The site on the bacterial bleomycin resistance protein posed a mixed chemical problem. Its strands and loops placed aromatic rings, which favor nonpolar cover, beside histidines, acidic side chains and backbone groups that need polar partners. A binder had to bury the rings while satisfying their neighbors.

Target sequence: MKLIEVIPCLRIFDEQKAREFYIEFLEFTVDWEHKFEDDFPIYMQIAKGDCHLHLTEHHGDGCPGSSLIIDMKGLEAYQQTLLSKEYKYARPGFEKTEWGTLEMAISDPFGNRLTFSERLQ

The starting design was a three-helix minibinder of 85 residues: SMIEEIQKKMRKIKKRLKELYNQQSDENPDAEIFKEKIFLFKKYIRLIEELSAERGHKSEKGEKKKAFIRFLISHGEGKVAALEQ

All structures and binding outcomes here came from computation, and none was measured.

## Variant 1: Lys65Asp and Phe68His

Lys65Asp with Phe68His, both in binder helix 3, decreased predicted affinity relative to the starting design. Lys65 had lain against target Phe36, hydrogen-bonded to its backbone and formed a salt bridge with Glu37; aspartate only hydrogen-bonded to target His34. His68 also bonded to His34 and still touched Tyr43, but gave up Phe68's contact with Lys35 and Phe36. Uncovering Phe36 was a plausible cost, though neither mutation was tested alone. Both were dropped.

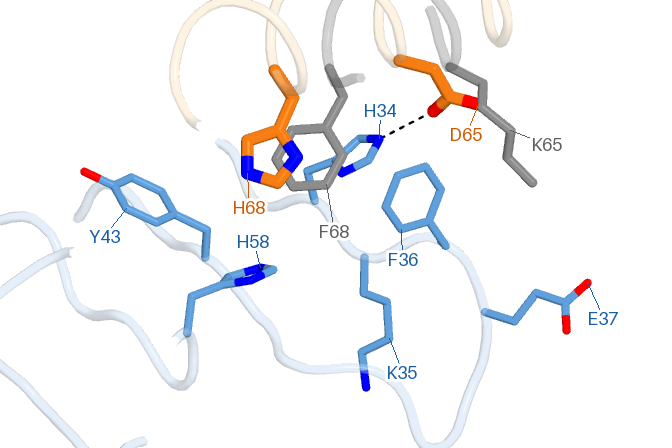
Lys65Asp and Phe68His near target His34, Phe36, Glu37 and Tyr43, with old side chains gray, new ones orange and target residues blue. Here and below, any dashes link polar atoms that lie close in one sampled model; the text goes by what most predictions agree on, which may be fewer bonds.

## Variant 2: His75Lys

Predicted affinity increased with His75Lys, farther along helix 3. Histidine had hydrogen-bonded to target Asp61, whereas lysine formed a salt bridge with it and also rested against target Tyr43. A flexible chain ending in a full positive charge seemed well suited to a ring beside an acid. This became the running best.

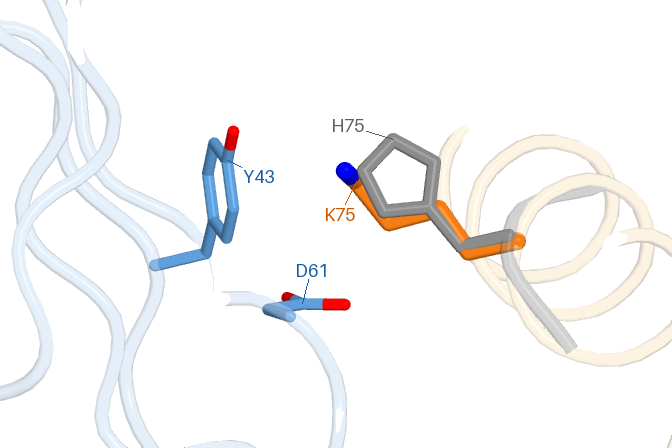
His75Lys with target Tyr43 and Asp61.

## Variant 3: Phe68Tyr

Phe68Tyr increased predicted affinity and was carried forward along with Lys75. The binder's ring kept its contacts with target His34, Lys35, Phe36 and Tyr43, and gained a hydrogen bond to His58. The added hydroxyl probably helped because it found a polar partner without sacrificing aromatic packing.

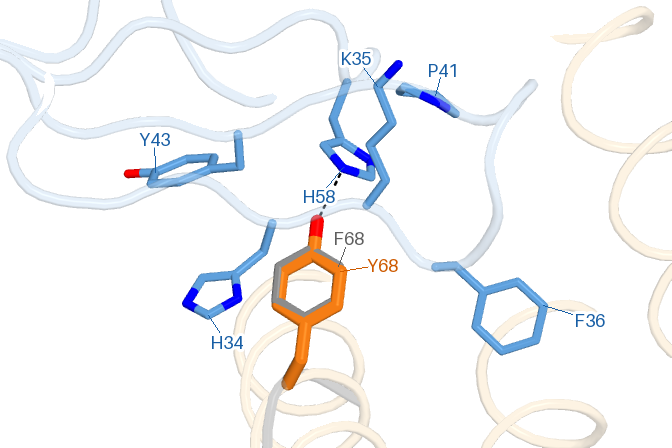
Phe68Tyr among target His34, Lys35, Phe36, Tyr43 and His58.

## Variant 4: Ile69Met

With Ile69Met in helix 3, predicted affinity decreased. Both side chains touched target Phe36, so the contacts did not explain the difference. Methionine's greater flexibility may have made it costlier to hold in place. The running best kept isoleucine.

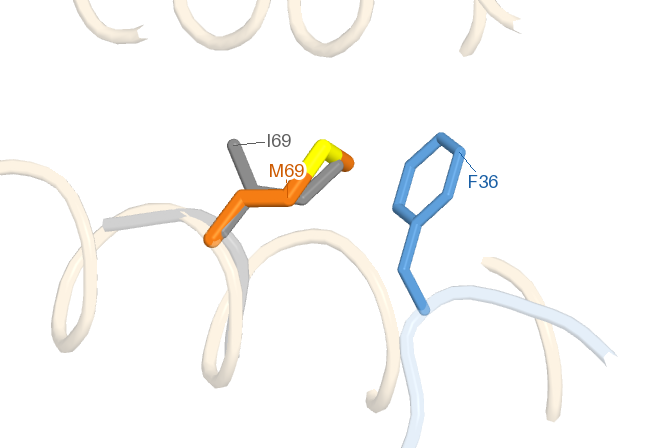
Ile69Met beside target Phe36.

## Variant 5: Lys14Arg and Leu72Val

Combining Lys14Arg in helix 1 with Leu72Val in helix 3 increased predicted affinity. Arg14 stayed against target Phe36 and Glu37 but lacked lysine's salt bridge to Glu37, while Val72 touched target His58 as leucine had.

The gains appeared elsewhere. Binder Tyr21 now hydrogen-bonded to the backbone of target Glu57 and, through its own backbone, to His59, and binder Lys75 bonded to target Tyr43. The binder may have settled slightly differently, but neither mutation could be credited alone. Both joined the running best.

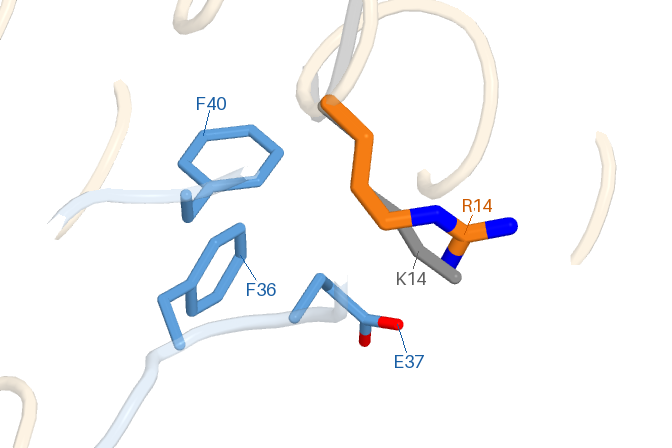
Lys14Arg near target Phe36, Glu37 and Phe40.

## Variant 6: Tyr21His

Tyr21His, in helix 1, brought a decrease in predicted affinity and was discarded. Histidine preserved the contacts with target Pro41 and His59, including the bond from the binder's backbone, but lost the hydrogen bond to the Glu57 backbone. The shorter ring presumably could not reach as far as tyrosine's hydroxyl.

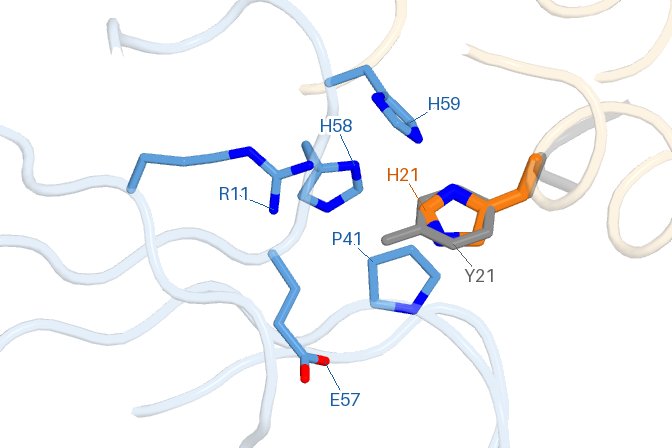
Tyr21His near target Pro41, Glu57 and His59.

## Variant 7: Phe34Trp

Predicted affinity decreased when helix 2 carried Phe34Trp. Phenylalanine had sat against target His59, but the larger indole only grazed it, suggesting a poor fit. Binder Asp26 and Lys79 gained hydrogen bonds to the target's Gly60 backbone, while the bonds from Tyr21 to Glu57, Lys75 to Tyr43 and Lys79 to His59 disappeared. Phe34 stayed.

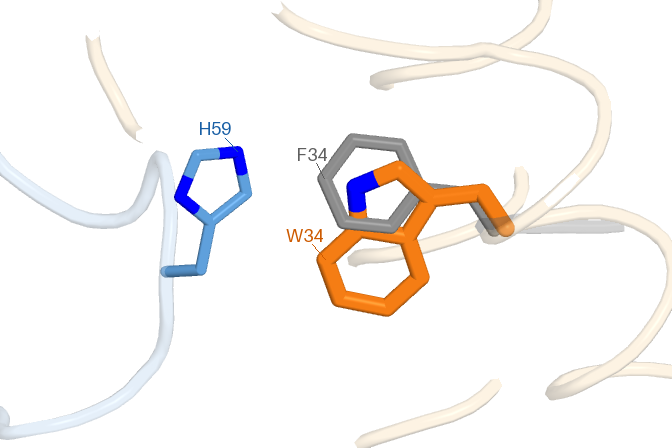
Phe34Trp beside target His59.

## Variant 8: Tyr21His and Phe34Trp

Together, Tyr21His and Phe34Trp decreased predicted affinity sharply, more than either had alone. His21 now touched only target Pro41, and Trp34 again hardly met His59. Binder Lys75 and Lys79 also lost contacts. Weakening two neighbors of His59 at once probably left that target loop poorly held, and the pair was set aside.

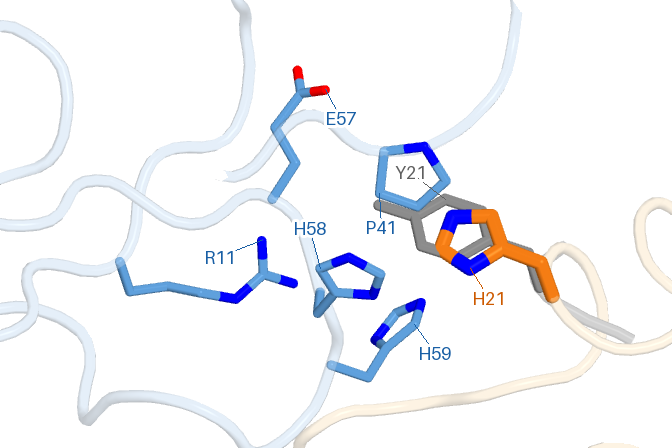
Tyr21His, from the double mutant, near target Pro41, Glu57 and His59.

## Variant 9: Gln24His

Gln24His, in the loop after helix 1, caused a large decrease in predicted affinity. Like glutamine, histidine contacted target His59, and it even added a bond through its backbone. However, binder Lys75 lost its hydrogen bond to Tyr43, and Lys79 lost its bond to the His59 backbone and its packing against Asp61. Milder decreases also came with these losses, so they did not fully explain this one. Gln24 was retained.

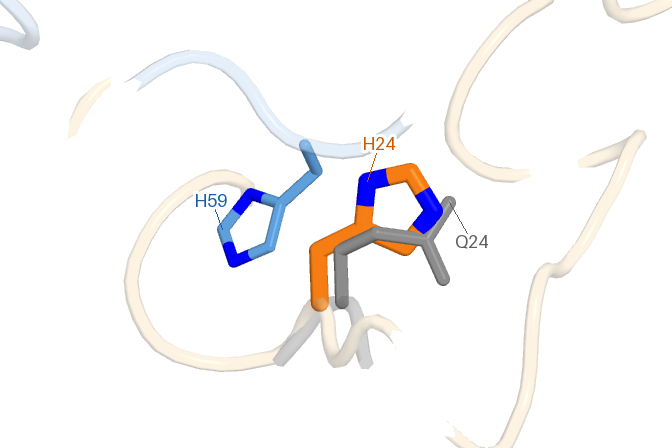
Gln24His beside target His59.

## Variant 10: Tyr21Ser

Tyr21Ser decreased predicted affinity and was not kept. Serine only brushed target His59, losing tyrosine's contact with Pro41 and its bonds to Glu57 and His59. Binder Lys75 and Lys79 loosened as in the previous variant. A hydroxyl apparently was of little use without a ring to carry it across the gap.

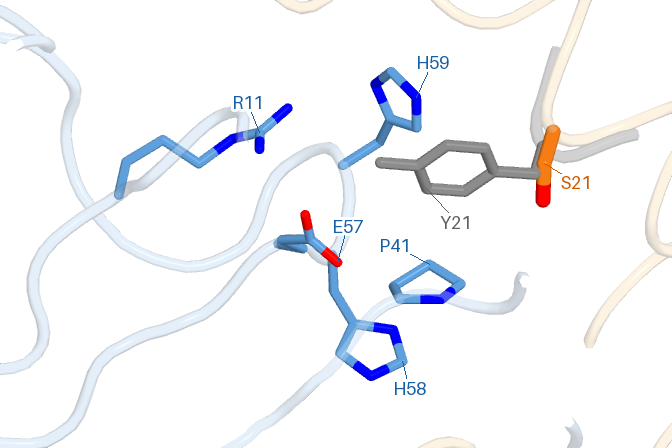
Tyr21Ser near target Pro41, Glu57 and His59.

## Variant 11: Leu17Tyr

A steep decrease in predicted affinity followed Leu17Tyr in helix 1. Leucine had bridged target Phe36 and Phe40, whereas tyrosine left Phe36 and lay against Phe40 and Pro41. Binder Arg14 and Gln24 gained contacts, but Tyr21 and Asp26 lost hydrogen bonds to target His59, and Lys65 lost its bond to the Phe36 backbone. The ring was probably too bulky for leucine's niche, and the running best was unchanged.

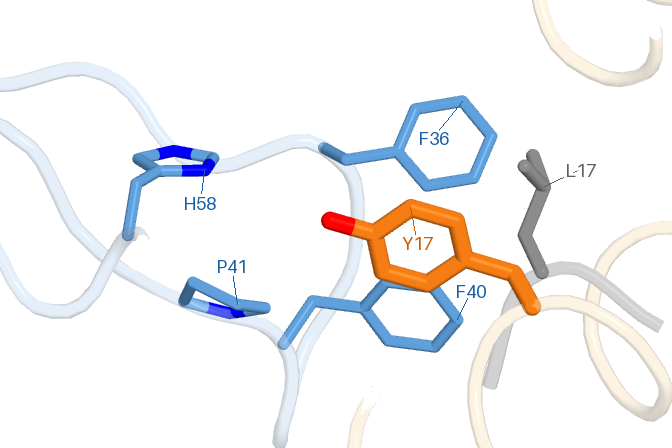
Leu17Tyr among target Phe36, Phe40 and Pro41.

## Variant 12: Tyr21Leu

Predicted affinity decreased with Tyr21Leu, so tyrosine stayed. Leucine found nonpolar partners in target Phe40 and Pro41 but made no contact with Glu57 or His59, and binder Lys75 and Lys79 again lost interactions. Like histidine and serine, it missed the Glu57 backbone, suggesting that this position needed both reach and a polar tip.

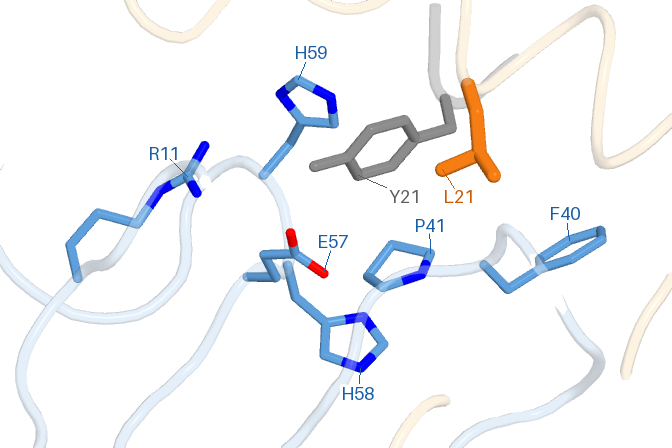
Tyr21Leu near target Phe40, Pro41, Glu57 and His59.

## Variant 13: Tyr68Asn and Ile69Phe

Tyr68Asn plus Ile69Phe greatly decreased predicted affinity, and the binder docked differently. Both original helix 3 residues had covered target Phe36, with Tyr68 also touching His34 and Lys35 and bonding to His58. Asn68 had no lasting partner, and Phe69 merely skimmed target Asp31. Losing one ring, crowding in another, or both could have dislodged the helix. Neither mutation was adopted.

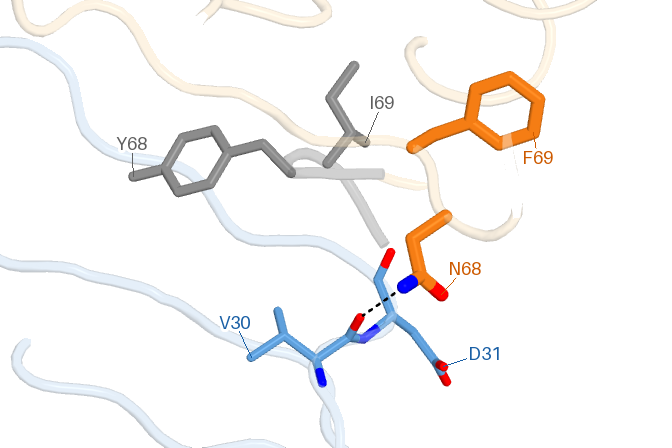
Tyr68Asn and Ile69Phe near target Val30 and Asp31, with the old binder overlaid on the new pose.

## Variant 14: Tyr21His and His57Tyr

Pairing Tyr21His with His57Tyr, in a binder loop, decreased predicted affinity. Neither residue at binder position 57 engaged the target consistently. His21 again lacked the bond to target Glu57, and binder Lys79 lost its hold on His59 and Asp61. The loop mutation offered no evident rescue, and both were dropped.

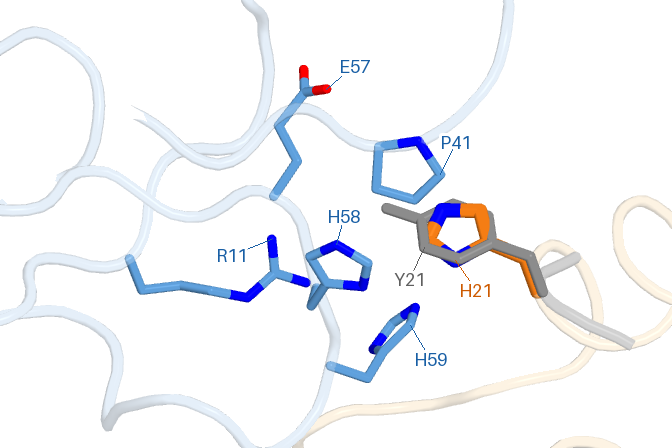
Tyr21His, from the variant with His57Tyr, near target Pro41, Glu57 and His59.

## Variant 15: Tyr21His and Lys61Glu

Tyr21His with Lys61Glu in helix 3 also decreased predicted affinity. Binder position 61 had no stable target partner with either charge. His21 still missed target Glu57, and binder Lys75 no longer lay against Tyr43. Tyr21His alone could account for a decrease, and the running best stood.

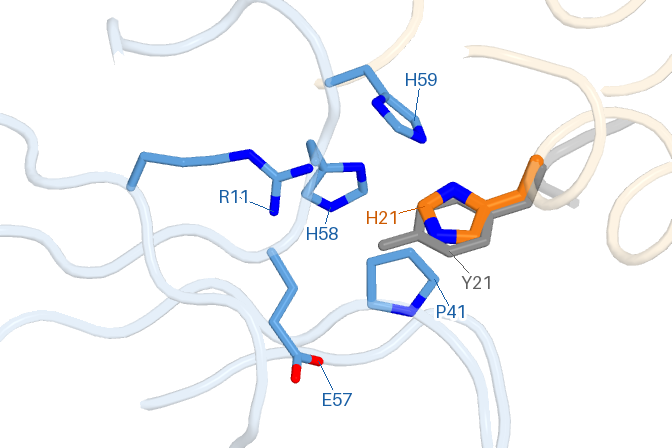
Tyr21His, from the variant with Lys61Glu, near target Pro41, Glu57 and His59.

## Variant 16: Lys79Phe

Lys79Phe, late in helix 3, decreased predicted affinity substantially and was discarded. Lysine had touched target Gly60, hydrogen-bonded to the His59 backbone and formed a salt bridge with Asp61. Phenylalanine kept only the Gly60 contact, and binder Tyr21 lost its bonds to Glu57 and His59. This polar loop appeared to need the charged hydrogen-bond donor that a phenyl ring could not supply.

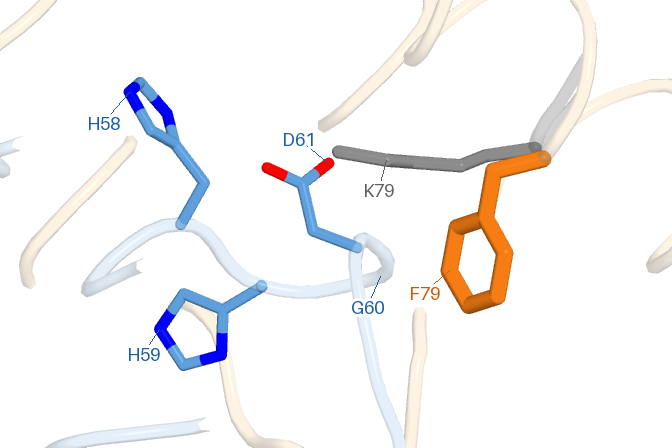
Lys79Phe beside target His59, Gly60 and Asp61.

## What the target wanted

Variant 5 was the overall best, combining Lys14Arg, Phe68Tyr, Leu72Val and His75Lys. Its predicted affinity was far above that of the start, and its interface was modelled with confidence.

Final sequence: SMIEEIQKKMRKIRKRLKELYNQQSDENPDAEIFKEKIFLFKKYIRLIEELSAERGHKSEKGEKKKAYIRFVISKGEGKVAALEQ

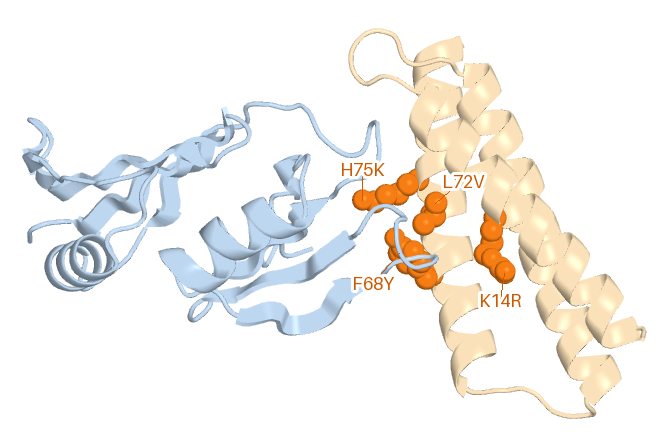
The final complex, with the target pale blue, the binder pale orange and side chains that differ from the start shown as orange spheres.

Around target Phe36, the predictions favored close nonpolar cover from binder Leu17, Ile69 and Tyr68, whose hydroxyl also reached His58. Binder Lys65 added packing and a salt bridge to Glu37, while Phe41 and Tyr44, never varied, completed the cover. Arg14 and Val72 were supported only as a pair.

Along the target loop from Glu57 to Asp61, the predictions favored long side chains with polar tips: Tyr21 for the Glu57 backbone, and Lys75 and Lys79 for Asp61. Binder Gln24 and Phe34 suited His59 better than the replacements tried.

They disfavored larger rings at binder positions 17 and 34, histidine at 24, methionine at 69, shorter residues at 21 and loss of the lysine at 79. Overall, the models preferred side chains that supplied a polar partner while preserving the packing already in place.